# Redesigning a minibinder against a bacteriophage-related protein

The target is a bacteriophage-related protein from Burkholderiales, or possibly one domain of it. Its binding site spans strands and loops, combining positively charged side chains, hydrophobic ones and a stretch of small residues.

Target sequence: MITLSVPVRNGRLAVIGQALDAGAAGGLLRLYSAPRPDIGQALAEQVLLAEVRLPQPCMGSLEGGRLVFAPIGQALCRRSGVAAWARLCNSDGRWVADLDAGLPESGAEVELSKLQVFAGGAVNVELAELTE

Starting binder, 79 residues: NFRDTEAELQEVRAELDPHDRAGLIARRENVLENIAGIKAYMEGLDPVADADEWEQHENALRFNYKLLRYIDELLAELQ

Folding the sequences together gives this model.
């Protein structure tokens, strides 16, 4: 396994942030029910629960191999279900990265105020981060 | 982007096929399940101490009751 320096790890995370920021509008964070797909696997039974526009620029801080997104806030829920993972998409809705979602202290990259959501309701994205 | 609750309700209404009785009945059952789930969740909330989360769930109830009413109107027109 290769070990990367902090500047290289930050540079790789910056590429992700740049992909999310590239369009005229900000990127998207989409919340889904389980299961999180394997690489290359198309979505099947996953339910799109909520979608929220990312700030532009999306990066709040980037140092020490850790990208913390600028505040995202509230996501409005279209469907009921249990949030399990999130997809970051560019402004055109194309896949950039898949992340775990969970409660604070769960270790998930996306931290939510609650996991059980209902159609017509909302959920707060408390924190979103990526670590190399 | 999922917009405000009223905009979301209009998009969900537009997705319904007003001529598909079986689909409308299935969606009606889903809406009733949502209402029951929201009410059960709210039993664990304090409307004062959890005021923000309480309001979010009241909005979800309103959304689902409006959708239920609309589905029942469509089913009635299929007579």
């Amino acid at each position: 396994m290769i070990t990367l320096s902090v500047p290289v790890r930050n540079g790789r995370l910056a590429v992700i942030g740049q992909a999310l920021d590239a369009g005229a509008a900000g990127g998207l964070l989409r919340l889904y029910s389980a299961p999180r797909p394997d690489i290359g696997q198309a979505l099947a039974e996953q339910v799109l629960l909520a979608e929220v526009r990312l700030p532009q620029p999306c990066m709040g801080s980037l140092e020490g191999g850790r990208l913390v997104f600028a505040p995202i806030g509230q996501a409005l829920c279209r469907r009921s279900g249990v949030a399990a993972w999130a997809r970051l998409c560019n402004s055109d809705g194309r896949w950039v990265a898949d992340l775990d979602a969970g409660l604070p202290e769960s270790g998930a990259e996306v931290e939510l105020s609650k996991l059980q959501v209902f159609a017509g309701g909302a959920v707060n994205v408390e924190l979103a981060e990526l670590t190399e | 982007n999922f917009r405000d609750t009223e905009a979301e309700l209009q998009e969900v209404r537009a997705e319904l096929d007003p001529h598909d009785r079986a689909g409308l009945i299935a969606r009606r059952e889903n809406v009733l399940e949502n209402i029951a789930g929201i009410k059960a969740y709210m039993e664990g909330l304090d409307p004062v101490a959890d005021a923000d989360e309480w309001e979010q769930h009241e909005n979800a109830l309103r959304f689902n009751y409006k959708l239920l009413r609309y589905i029942d109107e469509l089913l009635a027109e299929l007579q």

The structures and binding effects described here are computed predictions, not measurements. Each step mutates the parent, meaning the best design so far. Residues belong to the binder unless marked as the target's.

## Step 1: N30E

Asn30, on helix 2, has no lasting target contact. Which way does predicted binding move with glutamate here?

Result: Upward, and the variant becomes the parent. Glu30 forms a salt bridge with target Arg79, which apparently outweighs losing the hydrogen bond from Gln56 to target Lys114.

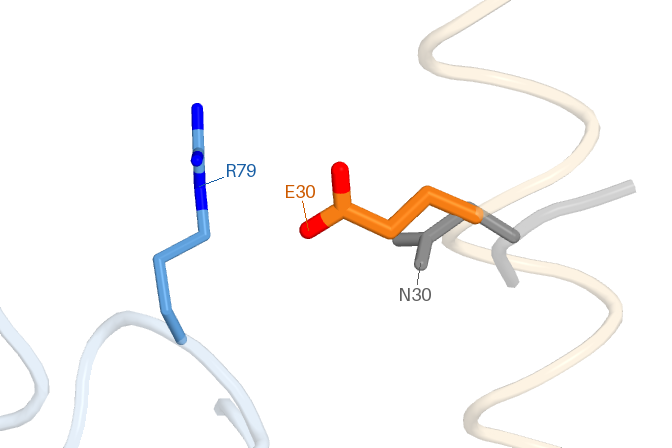
N30E beside target Arg79, with the old side chain gray, the new one orange and the target blue. Here and below, any dashes link polar atoms that lie close in one sampled model; only those that persist from model to model count as bonds in the text.

## Step 2: E8D

Glu8, on helix 1, rests against target Arg78 and forms a salt bridge with it. What does the shorter aspartate do to binding?

Result: It leaves predicted binding about unchanged, so the parent stays. Asp8 keeps the packing without the salt bridge, suggesting that this charge pair adds little.

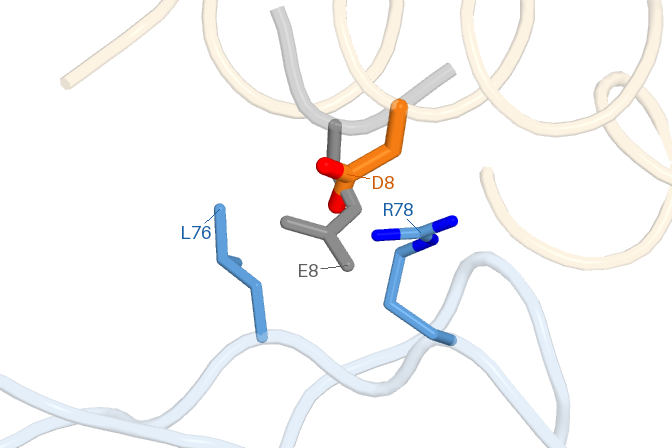
E8D with target Leu76 and Arg78.

## Step 3: N1V/H57N/F63N

Terminal Asn1 grazes target Gln74. On helix 3, His57 lies against target Phe118, and Phe63 covers target Ala119 and Gly120. Do these mutations favor or disfavor complex formation?

Result: It is strongly disfavored in the prediction, and the parent stays. The binder cannot be placed reliably, so its new contacts are unknown. Losing two packing rings is a plausible cause.

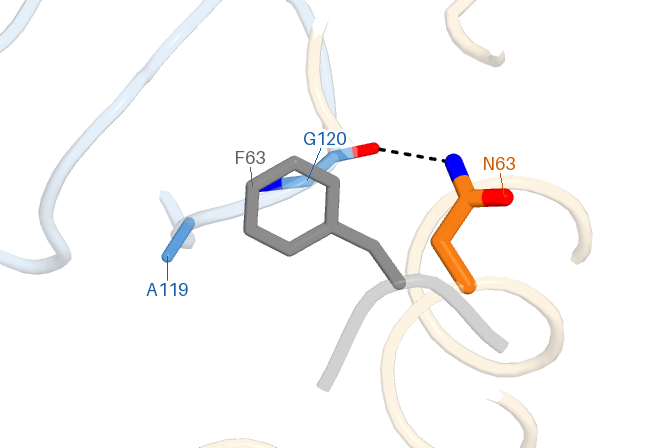
F63N with target Ala119 and Gly120.

## Step 4: E8D/E30N/Q56S

Glu8 and Glu30 pair with target Arg78 and Arg79 respectively, while Gln56, on helix 3, brushes target Gln74, Lys114 and Ala122. Do these mutations make the binder stickier?

Result: No, it is predicted to be less sticky and is dropped. Asp8 pairs with target Arg78 here, but the bridge from position 30 disappears, Ser56 makes only glancing contacts, and Ala60 leaves target Gly120. Undoing step 1 probably contributes.

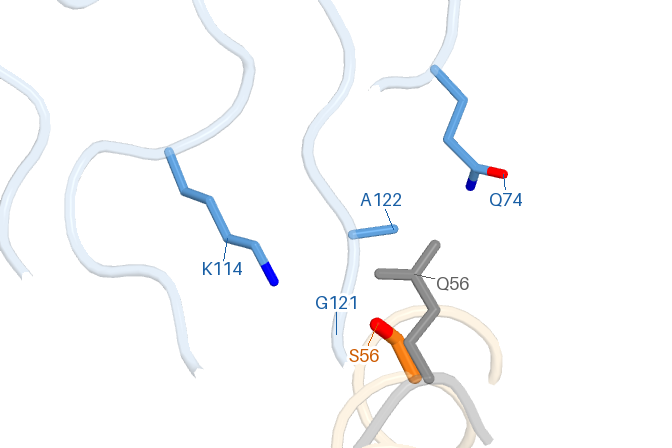
Q56S with target Gln74, Lys114, Gly121 and Ala122.

## Step 5: E8L

Glu8 meets target Arg78 through both packing and charge. With leucine in its place, does binding go down?

Result: No, predicted binding rises sharply, and E8L joins the parent. Leu8 rests on target Arg78 without a salt bridge. Arginine has a hydrocarbon stem below its charged tip, and a nonpolar neighbor may suit that surface better than either acid.

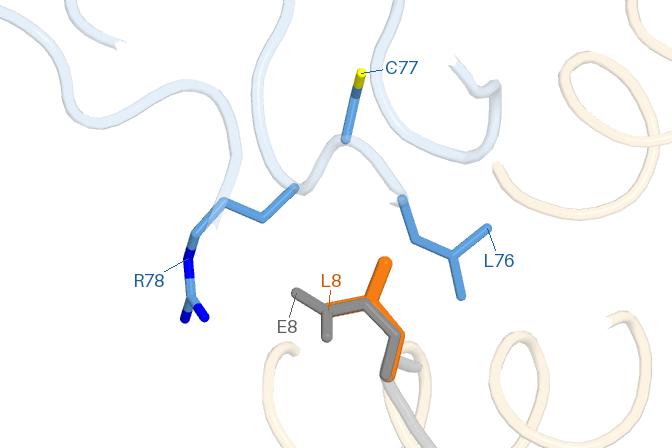
E8L with target Leu76, Cys77 and Arg78.

## Step 6: L8Y/E11Y/A60I

Leu8 leans on target Arg78, which also pairs with Glu11 of helix 1. Ala60, on helix 3, sits against target Gly120. What is the outcome of enlarging all three?

Result: Greatly impaired predicted binding, so the parent stays. Tyr8 hydrogen-bonds to the backbone of target Cys77 and reaches target Gly120, while Ile60 contacts target Gly120 and Gly121. However, Tyr11 finds no stable partner and Arg27 leaves target Arg79. The new contacts seem not to compensate for those lost at the target's arginines.

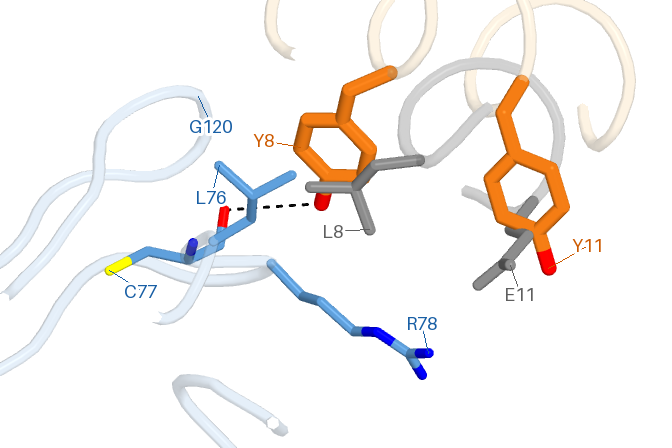
L8Y/E11Y with target Leu76, Cys77, Arg78 and Gly120.

## Step 7: D4E

Asp4, on helix 1, just reaches target Leu76. In which direction, if any, does a longer acid shift binding?

Result: No clear shift is predicted, and the parent stays. Glu4 makes the same marginal contact.

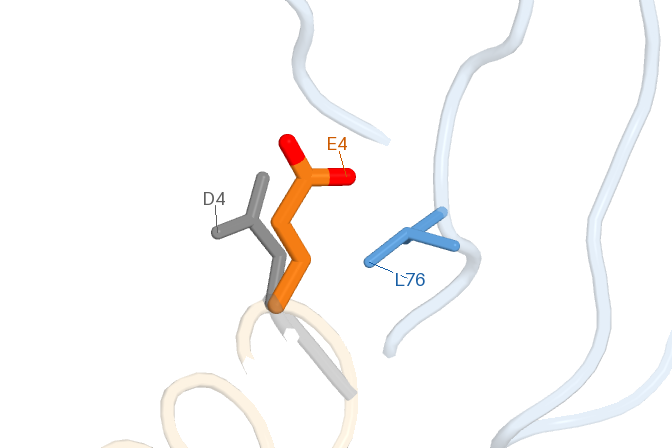
D4E with target Leu76.

## Step 8: N64T

Asn64, on helix 3, hydrogen-bonds to the backbone of target Ala119. What does threonine do to binding?

Result: It severely impairs modelled binding and is discarded. Thr64 only grazes target Ala119, and Ala60 loses its packing against target Gly120. Threonine is probably too short to replace the amide's hydrogen bond, which may also hold the helix in position.

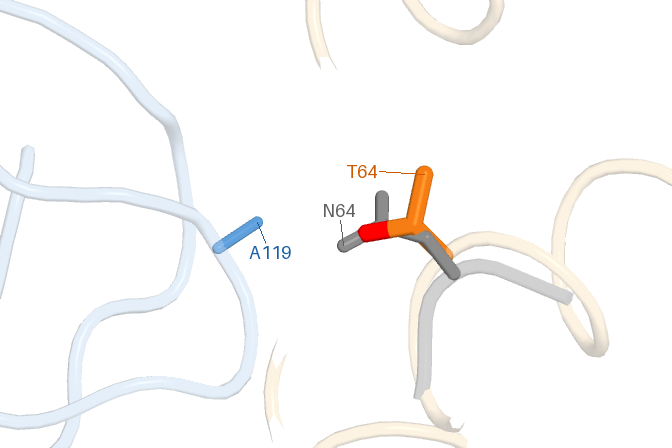
N64T with target Ala119.

## Step 9: G23A

Gly23, on helix 2, makes no consistent target contact. Does alanine favor or disfavor complex formation?

Result: Neither appreciably, according to the prediction, so the parent stays. Alanine generally stabilizes helices, but Ala23 adds nothing to the interface.

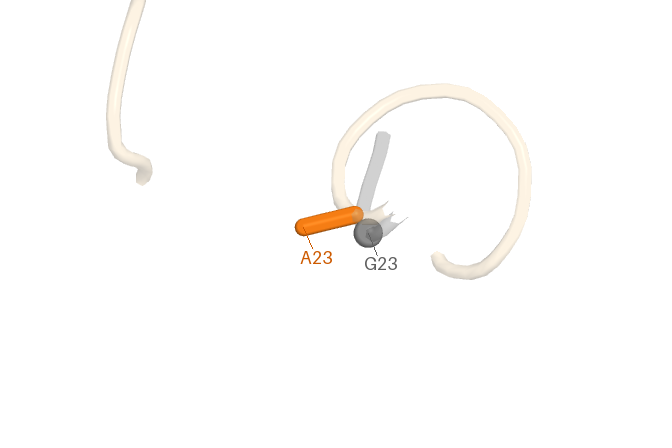
G23A, with no target residue near enough to draw.

## Step 10: D4L

Asp4 lightly touches target Leu76. Does leucine here make the binder stickier?

Result: No, it is predicted to be about equally sticky, and the parent stays. Leu4 still only skims target Leu76, perhaps lying too far away for hydrophobicity to matter.

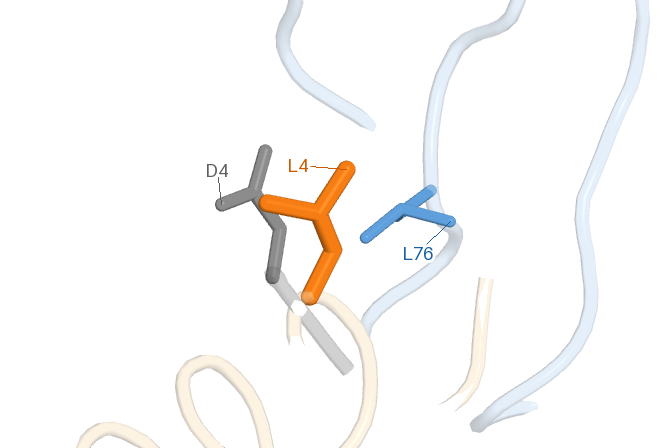
D4L with target Leu76.

## Step 11: D4E/Q56D/R69A

Asp4 grazes target Leu76, Gln56 brushes target Gln74, Lys114 and Ala122, and Arg69, on helix 3, has no regular target partner. Does binding fall after these mutations?

Result: No, predicted binding goes up, and all three enter the parent. Asp56 forms a salt bridge with target Lys114, nestles against target Gly121 and Ala122, and hydrogen-bonds to the latter's backbone. Leu8 also gains contact with target Leu76. Glu4 remains peripheral and Ala69 unengaged, so Q56D is the likeliest contributor, though it is not tested alone.

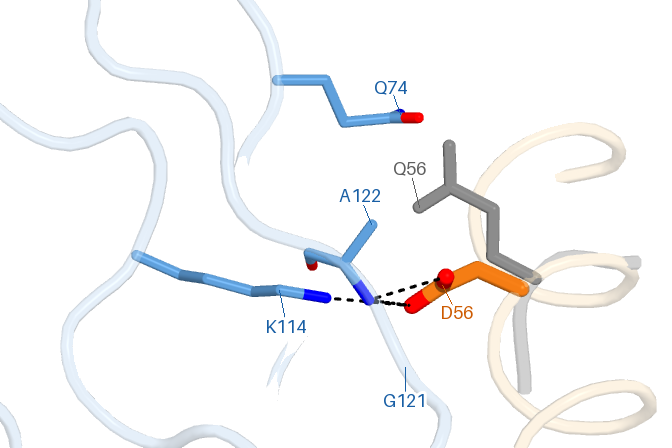
Q56D with target Gln74, Lys114, Gly121 and Ala122.

## Step 12: F63R

Phe63 covers target Ala119 and Gly120. How does binding fare with arginine instead?

Result: Predicted binding is heavily impaired, so Phe63 stays. Arg63 contacts target Gly120 and hydrogen-bonds to its backbone, while Arg27 comes away from target Arg79. Small residues leave backbone accessible, and a flat ring probably covers it better than a flexible, charged chain.

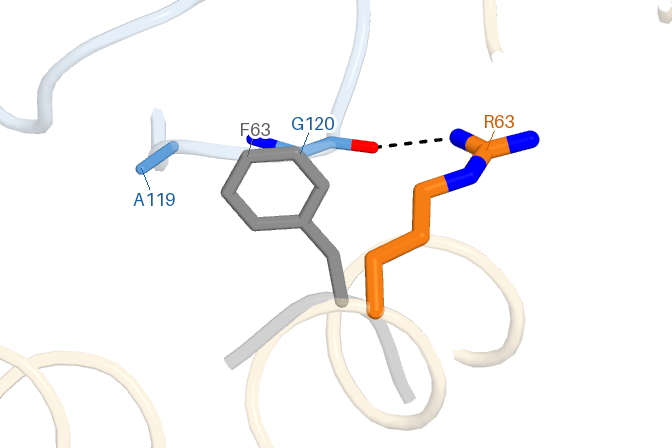
F63R with target Ala119 and Gly120.

## Step 13: E11D/I38G/H57L

Glu11 pairs with target Arg78, while Ile38, on helix 2, and His57 both press against target Phe118. Which way does binding move with these mutations?

Result: Downward in the prediction, and none is kept. Asp11 loses the salt bridge and Gly38 hardly reaches target Phe118, although Leu57 still meets that ring. Packing also lapses between Leu8 and target Leu76, and between Asp56 and target Ala122. Shortening positions 11 and 38 may explain the decline, but their effects cannot be separated.

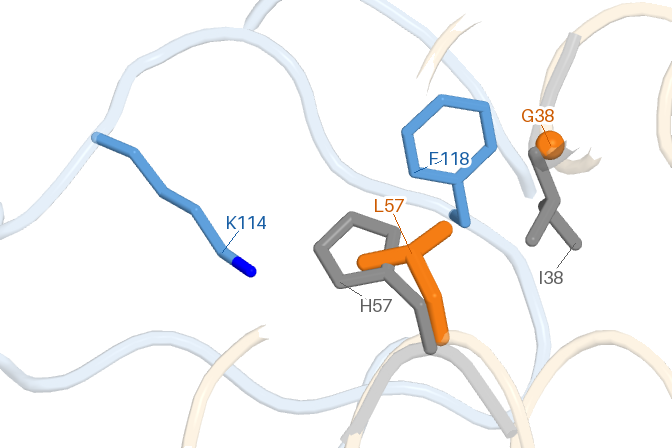
I38G/H57L with target Lys114 and Phe118.

## Step 14: I38V

Ile38 rests against target Phe118. What does trimming it by one carbon do to binding?

Result: It leaves computed binding roughly unchanged, so the parent stays. Val38 seems large enough to preserve the packing. A salt bridge appears between Glu53 and target Lys114, without evident benefit.

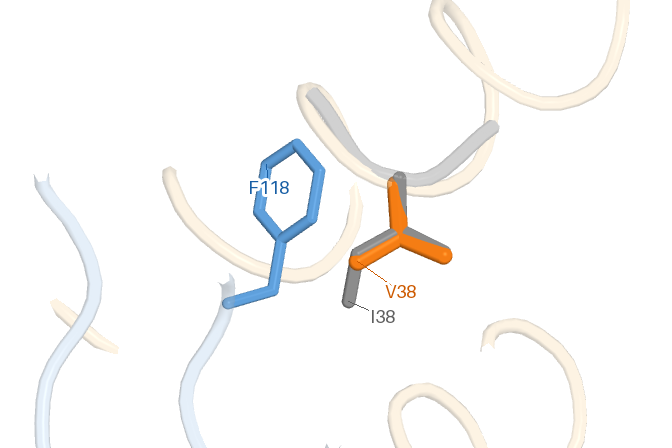
I38V with target Phe118.

## Step 15: T5V/N34S/E53D

Thr5, on helix 1, skims target Leu76 and Gly120, and Asn34, on helix 2, hydrogen-bonds to target Ser80. Glu53, on helix 3, has no persistent target contact in the parent. Is complex formation favored or disfavored by these mutations?

Result: Neither; predicted binding is much the same, and the parent stays. Val5 settles against target Leu76, Ser34 keeps the hydrogen bond, and Asp53 brushes target Lys114. The effects may be small or may cancel.

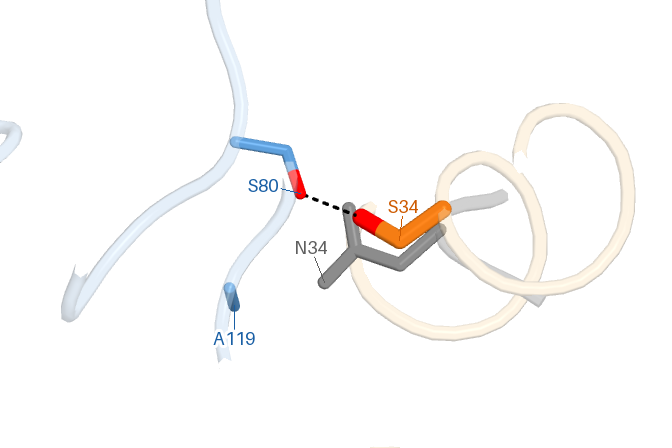
N34S with target Ser80 and Ala119.

## Step 16: L8F/R27K/F63N

Leu8 contacts target Leu76 and Arg78, and Phe63 covers target Ala119 and Gly120. Arg27, on helix 2, lies against target Arg79 despite their matching charges. Is the binder stickier with these mutations?

Result: No, it is predicted to be far less sticky and is dropped. Phe8 shifts to target Ala119 and Gly120, Lys27 disengages, and Asn63 contacts target Gly120 and bonds to its backbone. Tyr41 gains target Gln116, but Glu15 loses its bridge to target Arg78, and Asp56 its bridge to target Lys114 and packing against target Gly121. Every variant lacking Phe63 fares much worse, so that loss probably contributes.

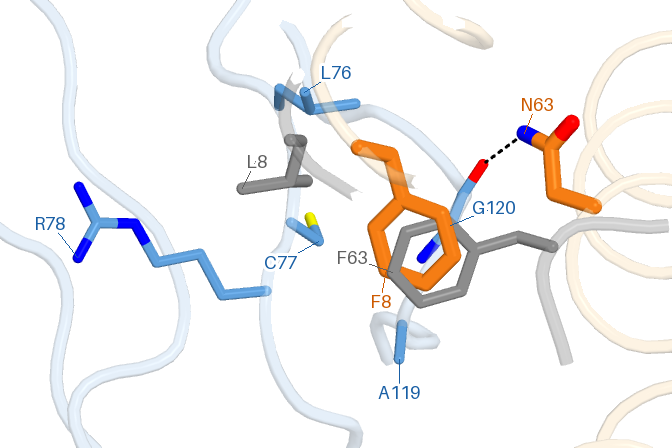
L8F/F63N with target Leu76, Cys77, Arg78, Ala119 and Gly120.

## The final design: D4E/E8L/N30E/Q56D/R69A

The best design comes from step 11. It is predicted to bind far better than the start, with a confidently modelled interface.

Final sequence: NFRETEALLQEVRAELDPHDRAGLIARREEVLENIAGIKAYMEGLDPVADADEWEDHENALRFNYKLLAYIDELLAELQ

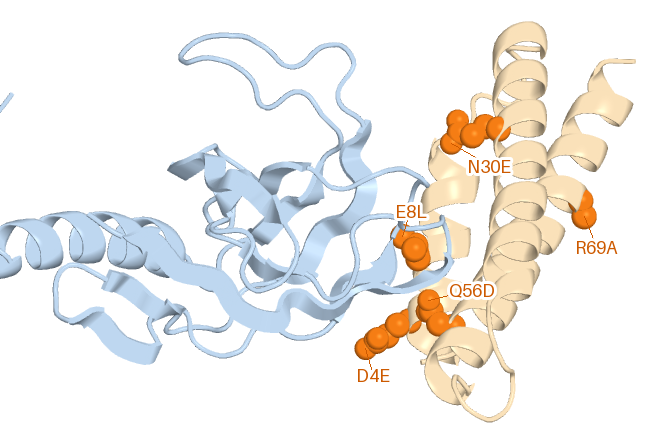
The final complex, with the target pale blue, the binder pale orange and side chains that differ from the start as orange spheres.

## What this target wants

Around target Arg78 and Arg79, the predictions favor mixed chemistry: leucine at position 8 for packing, and glutamates at 11, 15 and 30 for salt bridges.

Along target Ala119 to Ala122, they favor a ring at 63 and asparagine at 64, with Ala60 fitting close and Asp56 reaching both the backbone and target Lys114. Target Phe118 is met by Ile38, Tyr41 and His57, with valine tolerated at 38. A small polar residue at 34 bonds to target Ser80.

The predictions argue against making position 63 polar or shortening Asn64. Less certainly, since these mutations come in combinations, they disfavor aromatics at 8, replacing Glu11 and glycine at 38. The substitutions tried alone at 4 and 23 make little predicted difference.